The target is a response regulator from Sphaerotilaceae.

Target sequence: MNTTDAALPVLVVGADRATAELLREWLADSGCAVEEDPSRGSGPGRYALIVVDVPYPRQGKTEPLQRMAHEYPGTPVIALSPTFHPSVEPSGEAARALGVHAVLPKPLHRGTLVAAAHRLLQLPPPPP

Starting nanobody, numbered sequentially along its chain: DVQLVESGGGLVQPGGSLRLSCAYSGSISGIHFMDWYRQAPGKERELVAGIRIAGIGYADSTNYADSVKGRFTISRDSAKNTVYLQMNSLKPEDTAVYYCNALKGGIGRALEYWGQGTQVTVSS

The predicted pose of the binder on its target:
């Protein structure tokens, strides 16, 4: 028997304490383990998904997004911001303009976050 | 569920080459990483090379331990459900048991799978 329980590693960058705690809680139910500092993780320093909290993405304050794309090429990225319209299409024009795989407005809702994460992680849709 | 079988190990002289194969059985949907690890006698198991398997619309990505960059190449043939590790310019320090590893997502948890390992010995 060469099978063990594990978790999908997810990196969260730039989030405040409250946001990071919500992400950790919500994504744990999806089989994910959240890391906030790649240098302190116990895994190989790779991630199945990256979530980046960016306060002003349209004003050119996107350095964290550029850094993630450089350090983790090909890894899906969700950008969070309070400046995204509440009805923004997660994988629409705003995501393409930022070079990310999805955008989600803050305040976050569990359903929309988990749905976006499942889609990008290729997991089954979450139950209703 | 998922089974991993390594092959291709053996004895080779320094400077030589080997190609390892890892055949996987089962559903490949939900596998996020296919990796090669190695473990030398008295040492801890270490990542050698890995593939992050991409979703729709994205390309797979690879990563390598610093000690093997430029000498080893990981690749995947999805039609044959096989991951390869091409090892060139082998050194005695590369002597180890090489293990294939898969990390698969699932509802509520992920699962990690290991192969049985294949021995690589680099010796004059």
């Amino acid at each position: 028997m060469n099978t063990t329980d594990a978790a999908l590693p997810v990196l969260v960058v730039g989030a405040d304490r409250a946001t990071a705690e919500l992400l950790r809680e919500w994504l744990a139910d999806s089989g994910c383990a959240v890391e906030e500092d790649p240098s302190r993780g116990s895994g190989p320093g790779r991630y199945a998904l990256i979530v980046v909290d960016v306060p002003y993405p349209r004003q050119g304050k996107t350095e964290p997004l550029q850094r993630m794309a450089h350090e983790y090429p090909g890894t899906p990225v969700i950008a969070l911001s309070p400046t995204f319209h509440p009805s923004v299409e997660p994988s629409g024009e705003a995501a393409r303009a930022l070079g990310v795989h999805a955008v989600l407005p803050k305040p976050l809702h569990r359903g929309t976050l988990v749905a976006a994460a499942h889609r990008l992680l290729q997991l089954p849709p979450p139950p209703p | 569920d998922v089974q991993l079988v390594e092959s291709g190990g053996g004895l080779v002289q320094p400077g030589g080459s080997l190609r390892l194969s890892c055949a996987y059985s089962g559903s490949i949907s939900g596998i996020h990483f296919m990796d090669w690890y190695r473990q030398a006698p008295g040492k801890e198991r270490e990542l050698v090379a890995g593939i992050r398997i991409a979703g729709i619309g994205y390309a797979d990505s690879t990563n390598y331990a610093d000690s093997v960059k430029g000498r080893f190449t990981i690749s995947r043939d999805s039609a044959k459900n096989t991951v390869y590790l091409q090892m060139n310019s082998l050194k005695p320090e590369d002597t180890a048991v090489y293990y294939c590893n898969a990390l698969k997502g699932g509802i509520g948890r992920a699962l990690e799978y290991w192969g049985q390992g294949t021995q690589v010995t680099v010796s004059s």

All structures and binding outcomes here are computed predictions, not measurements.

Is a nanobody with Tyr58 to Thr and Ala110 to Val predicted to bind more strongly or more weakly than the starting design?

Much more weakly, with no reliable bound structure. Tyr58 in CDR2 originally rests against target His101, while Ala110 in CDR3 pairs its backbone with target Ala6 and nestles against Ala6, Ala7 and Leu8. A branched valine may crowd that pairing, or threonine may fall short of the histidine, but the two effects cannot be separated.

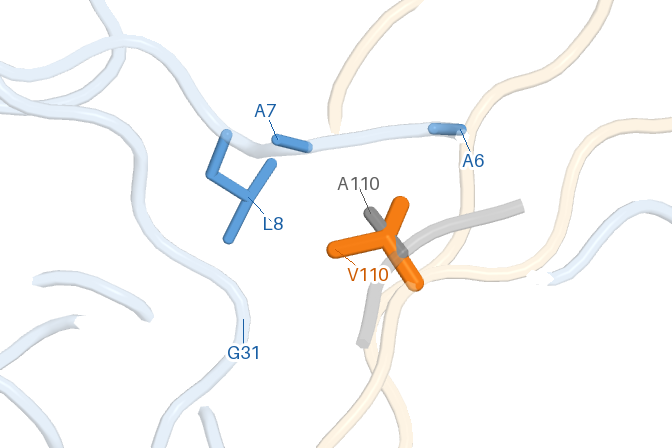
Ala110 to Val near target Ala6, Ala7 and Leu8, with the old side chain gray, the new one orange and target residues blue. The close-ups each come from a single predicted structure, whose polar contacts are dashed; a bond that most other predictions lack is treated as absent in the text.

What is the expected effect of His32 to Ser on binding?

Essentially none, so the starting sequence remains the working design. In CDR1, His32 lies against target Leu8, Ala48 and Leu121 and hydrogen-bonds to the Leu121 backbone, whereas serine only grazes the two leucines. Binder Arg52 and Asn63 also lose some packing, but binder Ile53 gains a backbone hydrogen bond to target Gln122, which may compensate.

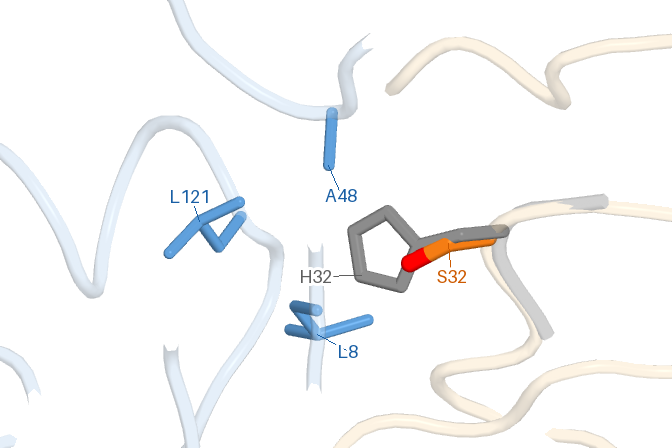
His32 to Ser beside target Leu8, Ala48 and Leu121.

Up, down or flat: predicted binding after Gly55 to Asp and Leu103 to Phe?

Sharply down. Gly55 in CDR2 brushes target Gln122, and Leu103 in CDR3 makes a hydrophobic contact with target Leu8. The variant cannot be placed on the target with confidence, and the new charge, the bulkier ring or both could be responsible.

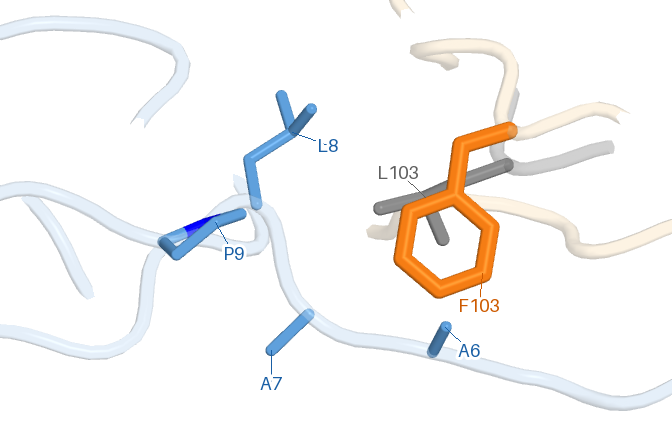
Leu103 to Phe alongside target Ala6 through Pro9.

Do Phe33 to Leu and Ile53 to Thr make a stronger or weaker predicted binder than the working design?

Far weaker, and how it would dock is uncertain. Phe33 in CDR1 sits among target Pro9, Arg46, Tyr47 and Ala48, while Ile53 in CDR2 has no consistent partner. Losing the ring is therefore the likelier cause, although this design does not isolate it.

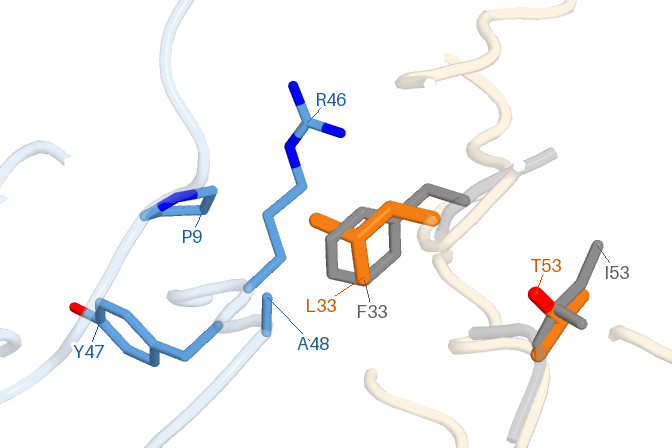
Phe33 to Leu and Ile53 to Thr, with target Pro9, Arg46, Tyr47 and Ala48.

What should we expect from Leu103 to Tyr on its own?

It is expected to diminish binding greatly, and no dependable complex emerges. The contact with target Leu8 may leave room for leucine but not for a rigid aromatic ring, a reading that also fits the earlier design containing phenylalanine here.

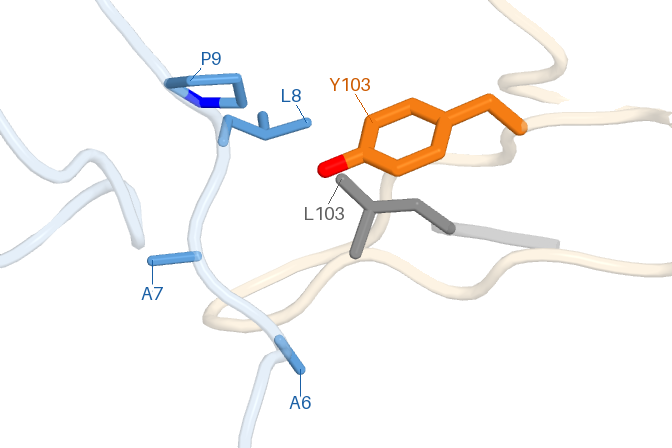
Leu103 to Tyr alongside target Ala6 through Pro9.

Does modelled binding go up, go down or stay flat after Arg52 to Ser?

Down, by a wide margin. Arg52 in CDR2 leans on target Gly74 and hydrogen-bonds to its backbone. Serine is probably too short to reach this loop, though the variant's placement is too doubtful to confirm that.

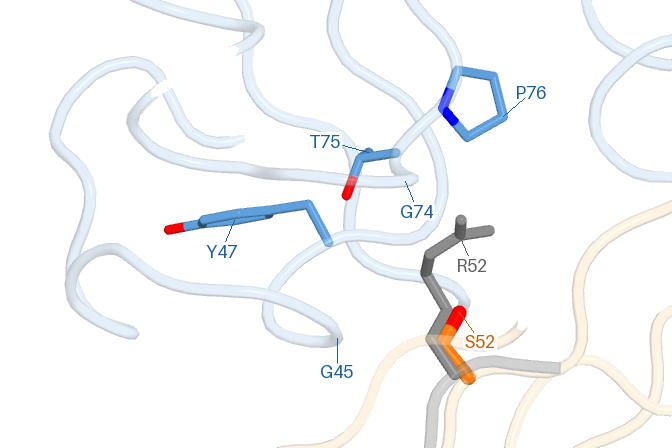
Arg52 to Ser near target Tyr47, Gly74 and Thr75.

Is the Gly55 to Ser variant predicted to be a stronger or weaker binder?

Stronger, and it becomes the working design. Serine skims target Gln122 just as glycine does, so its own contacts do not explain the gain. Nearby, binder Arg52 now also packs against target Thr75. Serine is less flexible than glycine and may steady CDR2 in a useful shape.

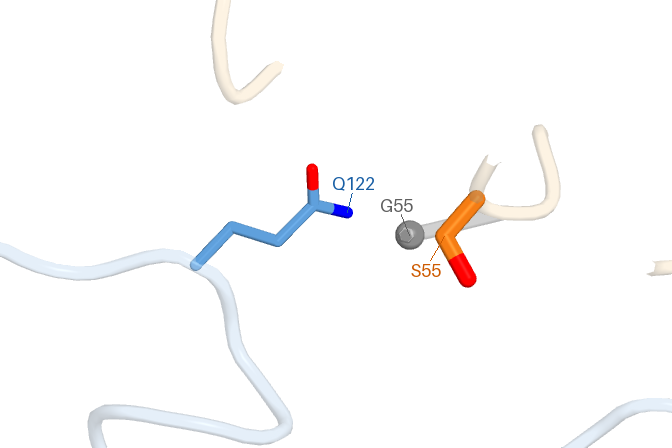
Gly55 to Ser beside target Gln122.

In short, what is Asp35 to Trp expected to do to this new working design?

It is expected to weaken binding severely. Asp35 in CDR1 forms a salt bridge with target Arg46. Tryptophan removes the negative charge and adds a large ring, and either could explain why no convincing bound arrangement appears.

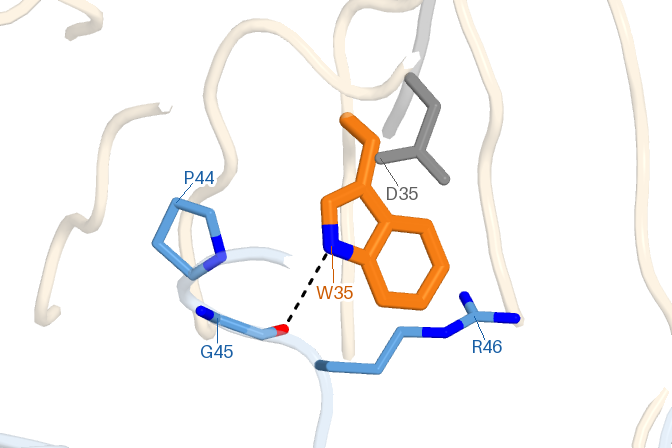
Asp35 to Trp near target Pro44, Gly45 and Arg46.

Up, down or flat: computed binding after Phe33 to Val?

Steeply down, with no trustworthy structure to inspect. Valine is hydrophobic but small and branched, and it probably cannot span the surface from target Pro9 to Arg46, Tyr47 and Ala48. Being nonpolar does not appear to be enough here.

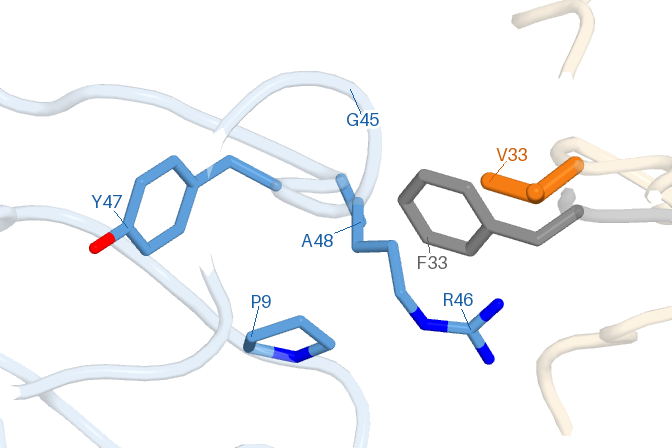
Phe33 to Val among target Pro9, Arg46, Tyr47 and Ala48.

With Phe33 to His and Tyr113 to Phe, is predicted binding stronger or weaker?

Much weaker, and the new contacts are uncertain. Histidine offers a smaller, more polar ring to the patch around target Pro9. Tyr113 in CDR3, which rests on target Thr3, loses its hydroxyl. The valine result casts suspicion on position 33, but either substitution could contribute.

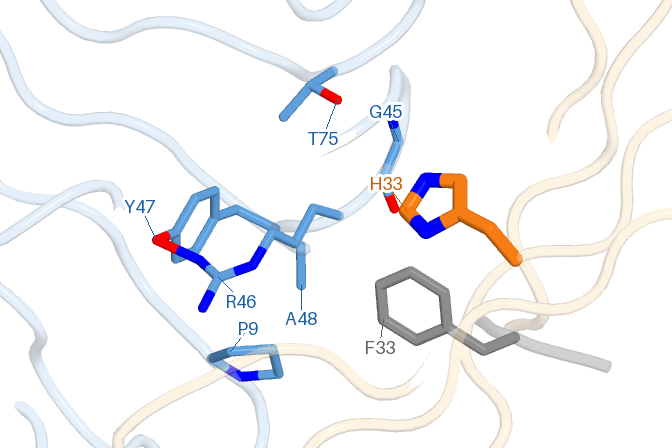
Phe33 to His with target Pro9, Arg46, Tyr47, Ala48 and Thr75.

What effect on binding is expected from Phe33 to Tyr?

A large loss is expected, and the binding geometry is left unresolved. Tyrosine keeps the ring and adds only a hydroxyl. This suggests that the site between target Pro9 and Ala48 lacks either the space or a hydrogen-bonding partner for that group.

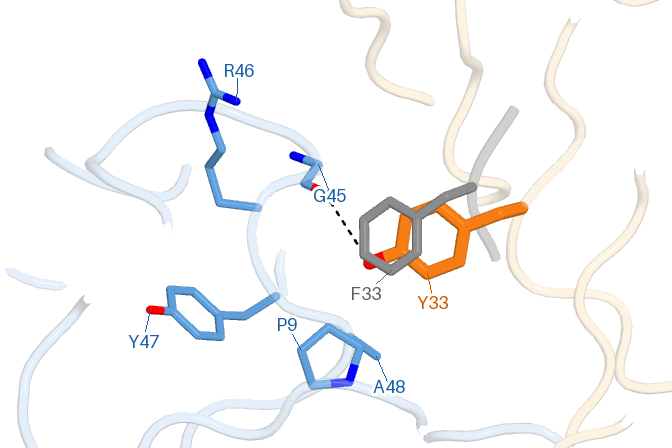
Phe33 to Tyr among target Pro9, Arg46, Tyr47 and Ala48.

Is predicted binding up, down or flat after Phe33 to Glu?

Far down, again without a credible complex. Target Arg46 might seem a natural partner for glutamate, but it already pairs with binder Asp35. The substitution probably gives up the ring's packing while pushing a charge against nonpolar target Pro9 and Ala48.

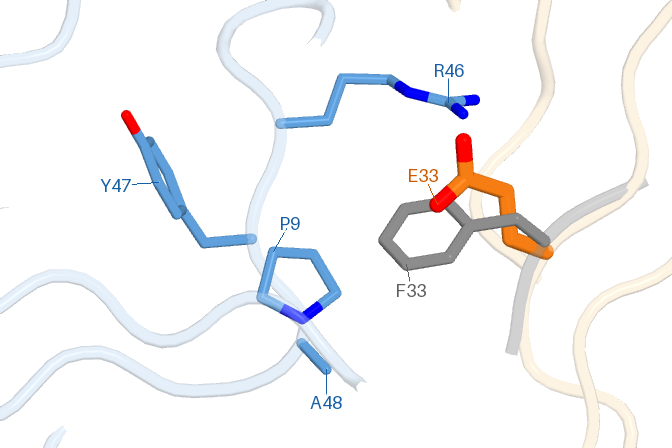
Phe33 to Glu, laid onto the working design's pose, with target Pro9, Arg46, Tyr47 and Ala48.

Does Arg109 to Tyr give a stronger or weaker modelled binder?

A much weaker one. Arg109 in CDR3 lies against target Asp5 and forms a salt bridge with it, while neutral tyrosine makes only glancing contact with target Ser30 and Gly31. Elsewhere, binder His32 loses its packing with target Ala48, and binder Arg52 loses hydrogen bonds to target Pro73 and Thr75. Contacts gained by binder Ser55 and Ser61, with target Gln122 and Pro73 respectively, apparently cannot make up for these losses.

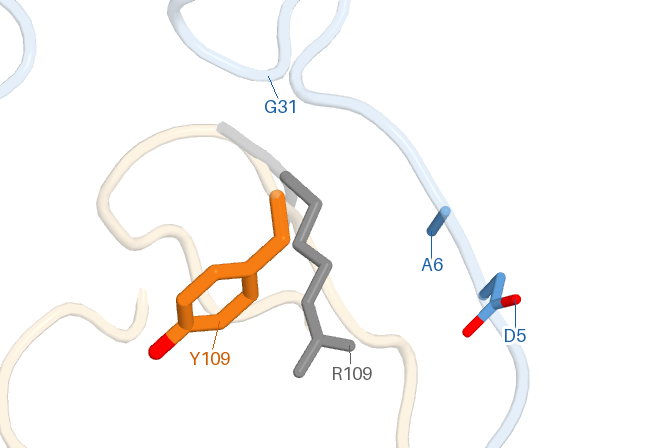
Arg109 to Tyr near target Asp5, Ala6 and Gly31.

How is Tyr58 to Gln expected to affect binding?

It is expected to make little difference, and the working design keeps tyrosine. Packing against target His101 gives way to faint contact with target Gly74 and His101, so the ring seems dispensable. That hints at Ala110 to Val as the trouble in the first design, although threonine at 58 need not behave like glutamine.

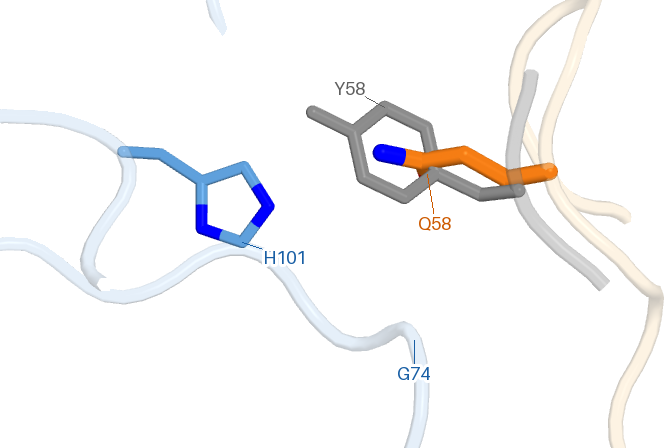
Tyr58 to Gln near target Gly74 and His101.

Up, down or flat: predicted binding after Asp35 to Ala?

Heavily down, with no well-defined way of docking. Alanine removes the charge that pairs with target Arg46 without adding bulk. Taken with the tryptophan result, this points to the salt bridge itself as important.

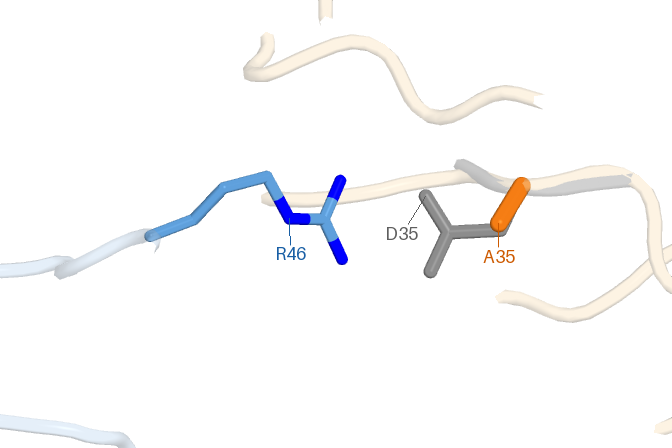
Asp35 to Ala, laid onto the working design's pose, beside target Arg46.

Is a design with Arg52 to Lys and Glu112 to Ser predicted to bind more strongly or more weakly?

More strongly, and both substitutions are kept. Arg52 hydrogen-bonds to target Thr75 and the backbones of Pro73 and Gly74, whereas lysine only lightly touches target Tyr47, Ala48, Gly74 and Thr75. Since serine at 52 fares poorly, length or positive charge may matter more than those bonds.

In CDR3, Ser112 keeps the backbone pairing with target Thr4 but drops glutamate's additional hydrogen bond to it. The binder's framework residue Trp114 gains packing with target Thr3 and a hydrogen bond to Thr4, while binder Arg109 and Leu111 lose packing with target Asp5 and Thr3. These exchanges do not clearly explain the gain, and neither substitution can be credited alone.

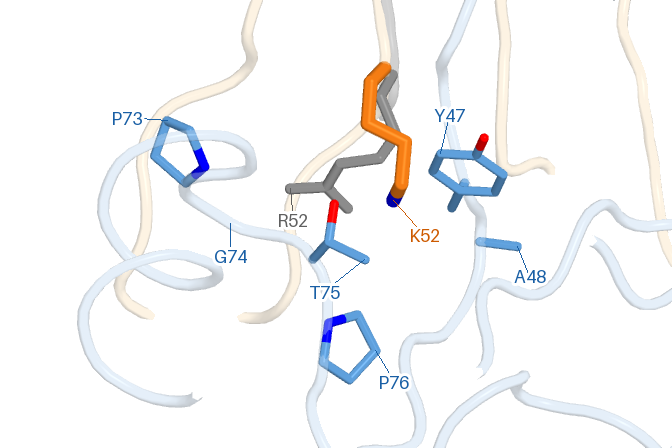
Arg52 to Lys near target Tyr47, Ala48, Pro73, Gly74 and Thr75.

Which design is best overall?

The one carrying Arg52 to Lys, Gly55 to Ser and Glu112 to Ser. It is predicted to bind far better than the start, and its interface is modelled with confidence. Its Ser55 now hydrogen-bonds to target His101 and the backbone of target Gly74.

Final sequence: DVQLVESGGGLVQPGGSLRLSCAYSGSISGIHFMDWYRQAPGKERELVAGIKIASIGYADSTNYADSVKGRFTISRDSAKNTVYLQMNSLKPEDTAVYYCNALKGGIGRALSYWGQGTQVTVSS

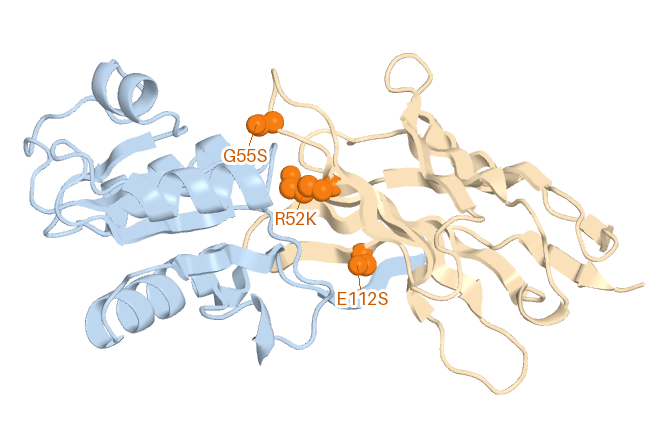
The final complex, with the target pale blue, the binder pale orange and the side chains that differ from the start as orange spheres.

What does this target want from a binder?

The predictions favor phenylalanine at binder position 33, against target Pro9 and Arg46 through Ala48, and a leucine-sized aliphatic side chain at 103, against target Leu8. They also favor two salt bridges, from binder Asp35 to target Arg46 and from binder Arg109 to target Asp5. Binder Ala110, Ser112 and Trp114 pair their backbones with target Ala6, Thr4 and Asn2, and keeping 110 small looks prudent. In CDR2, the predictions favor serine at 55 and a long, positive side chain at 52, with lysine tested only alongside Ser112. Binder positions 32 and 58 are more forgiving, accepting serine and glutamine respectively.

The predictions argue against smaller, more polar or charged replacements for Phe33, aromatic bulk at 103, a short side chain at 52 and the loss of either salt bridge.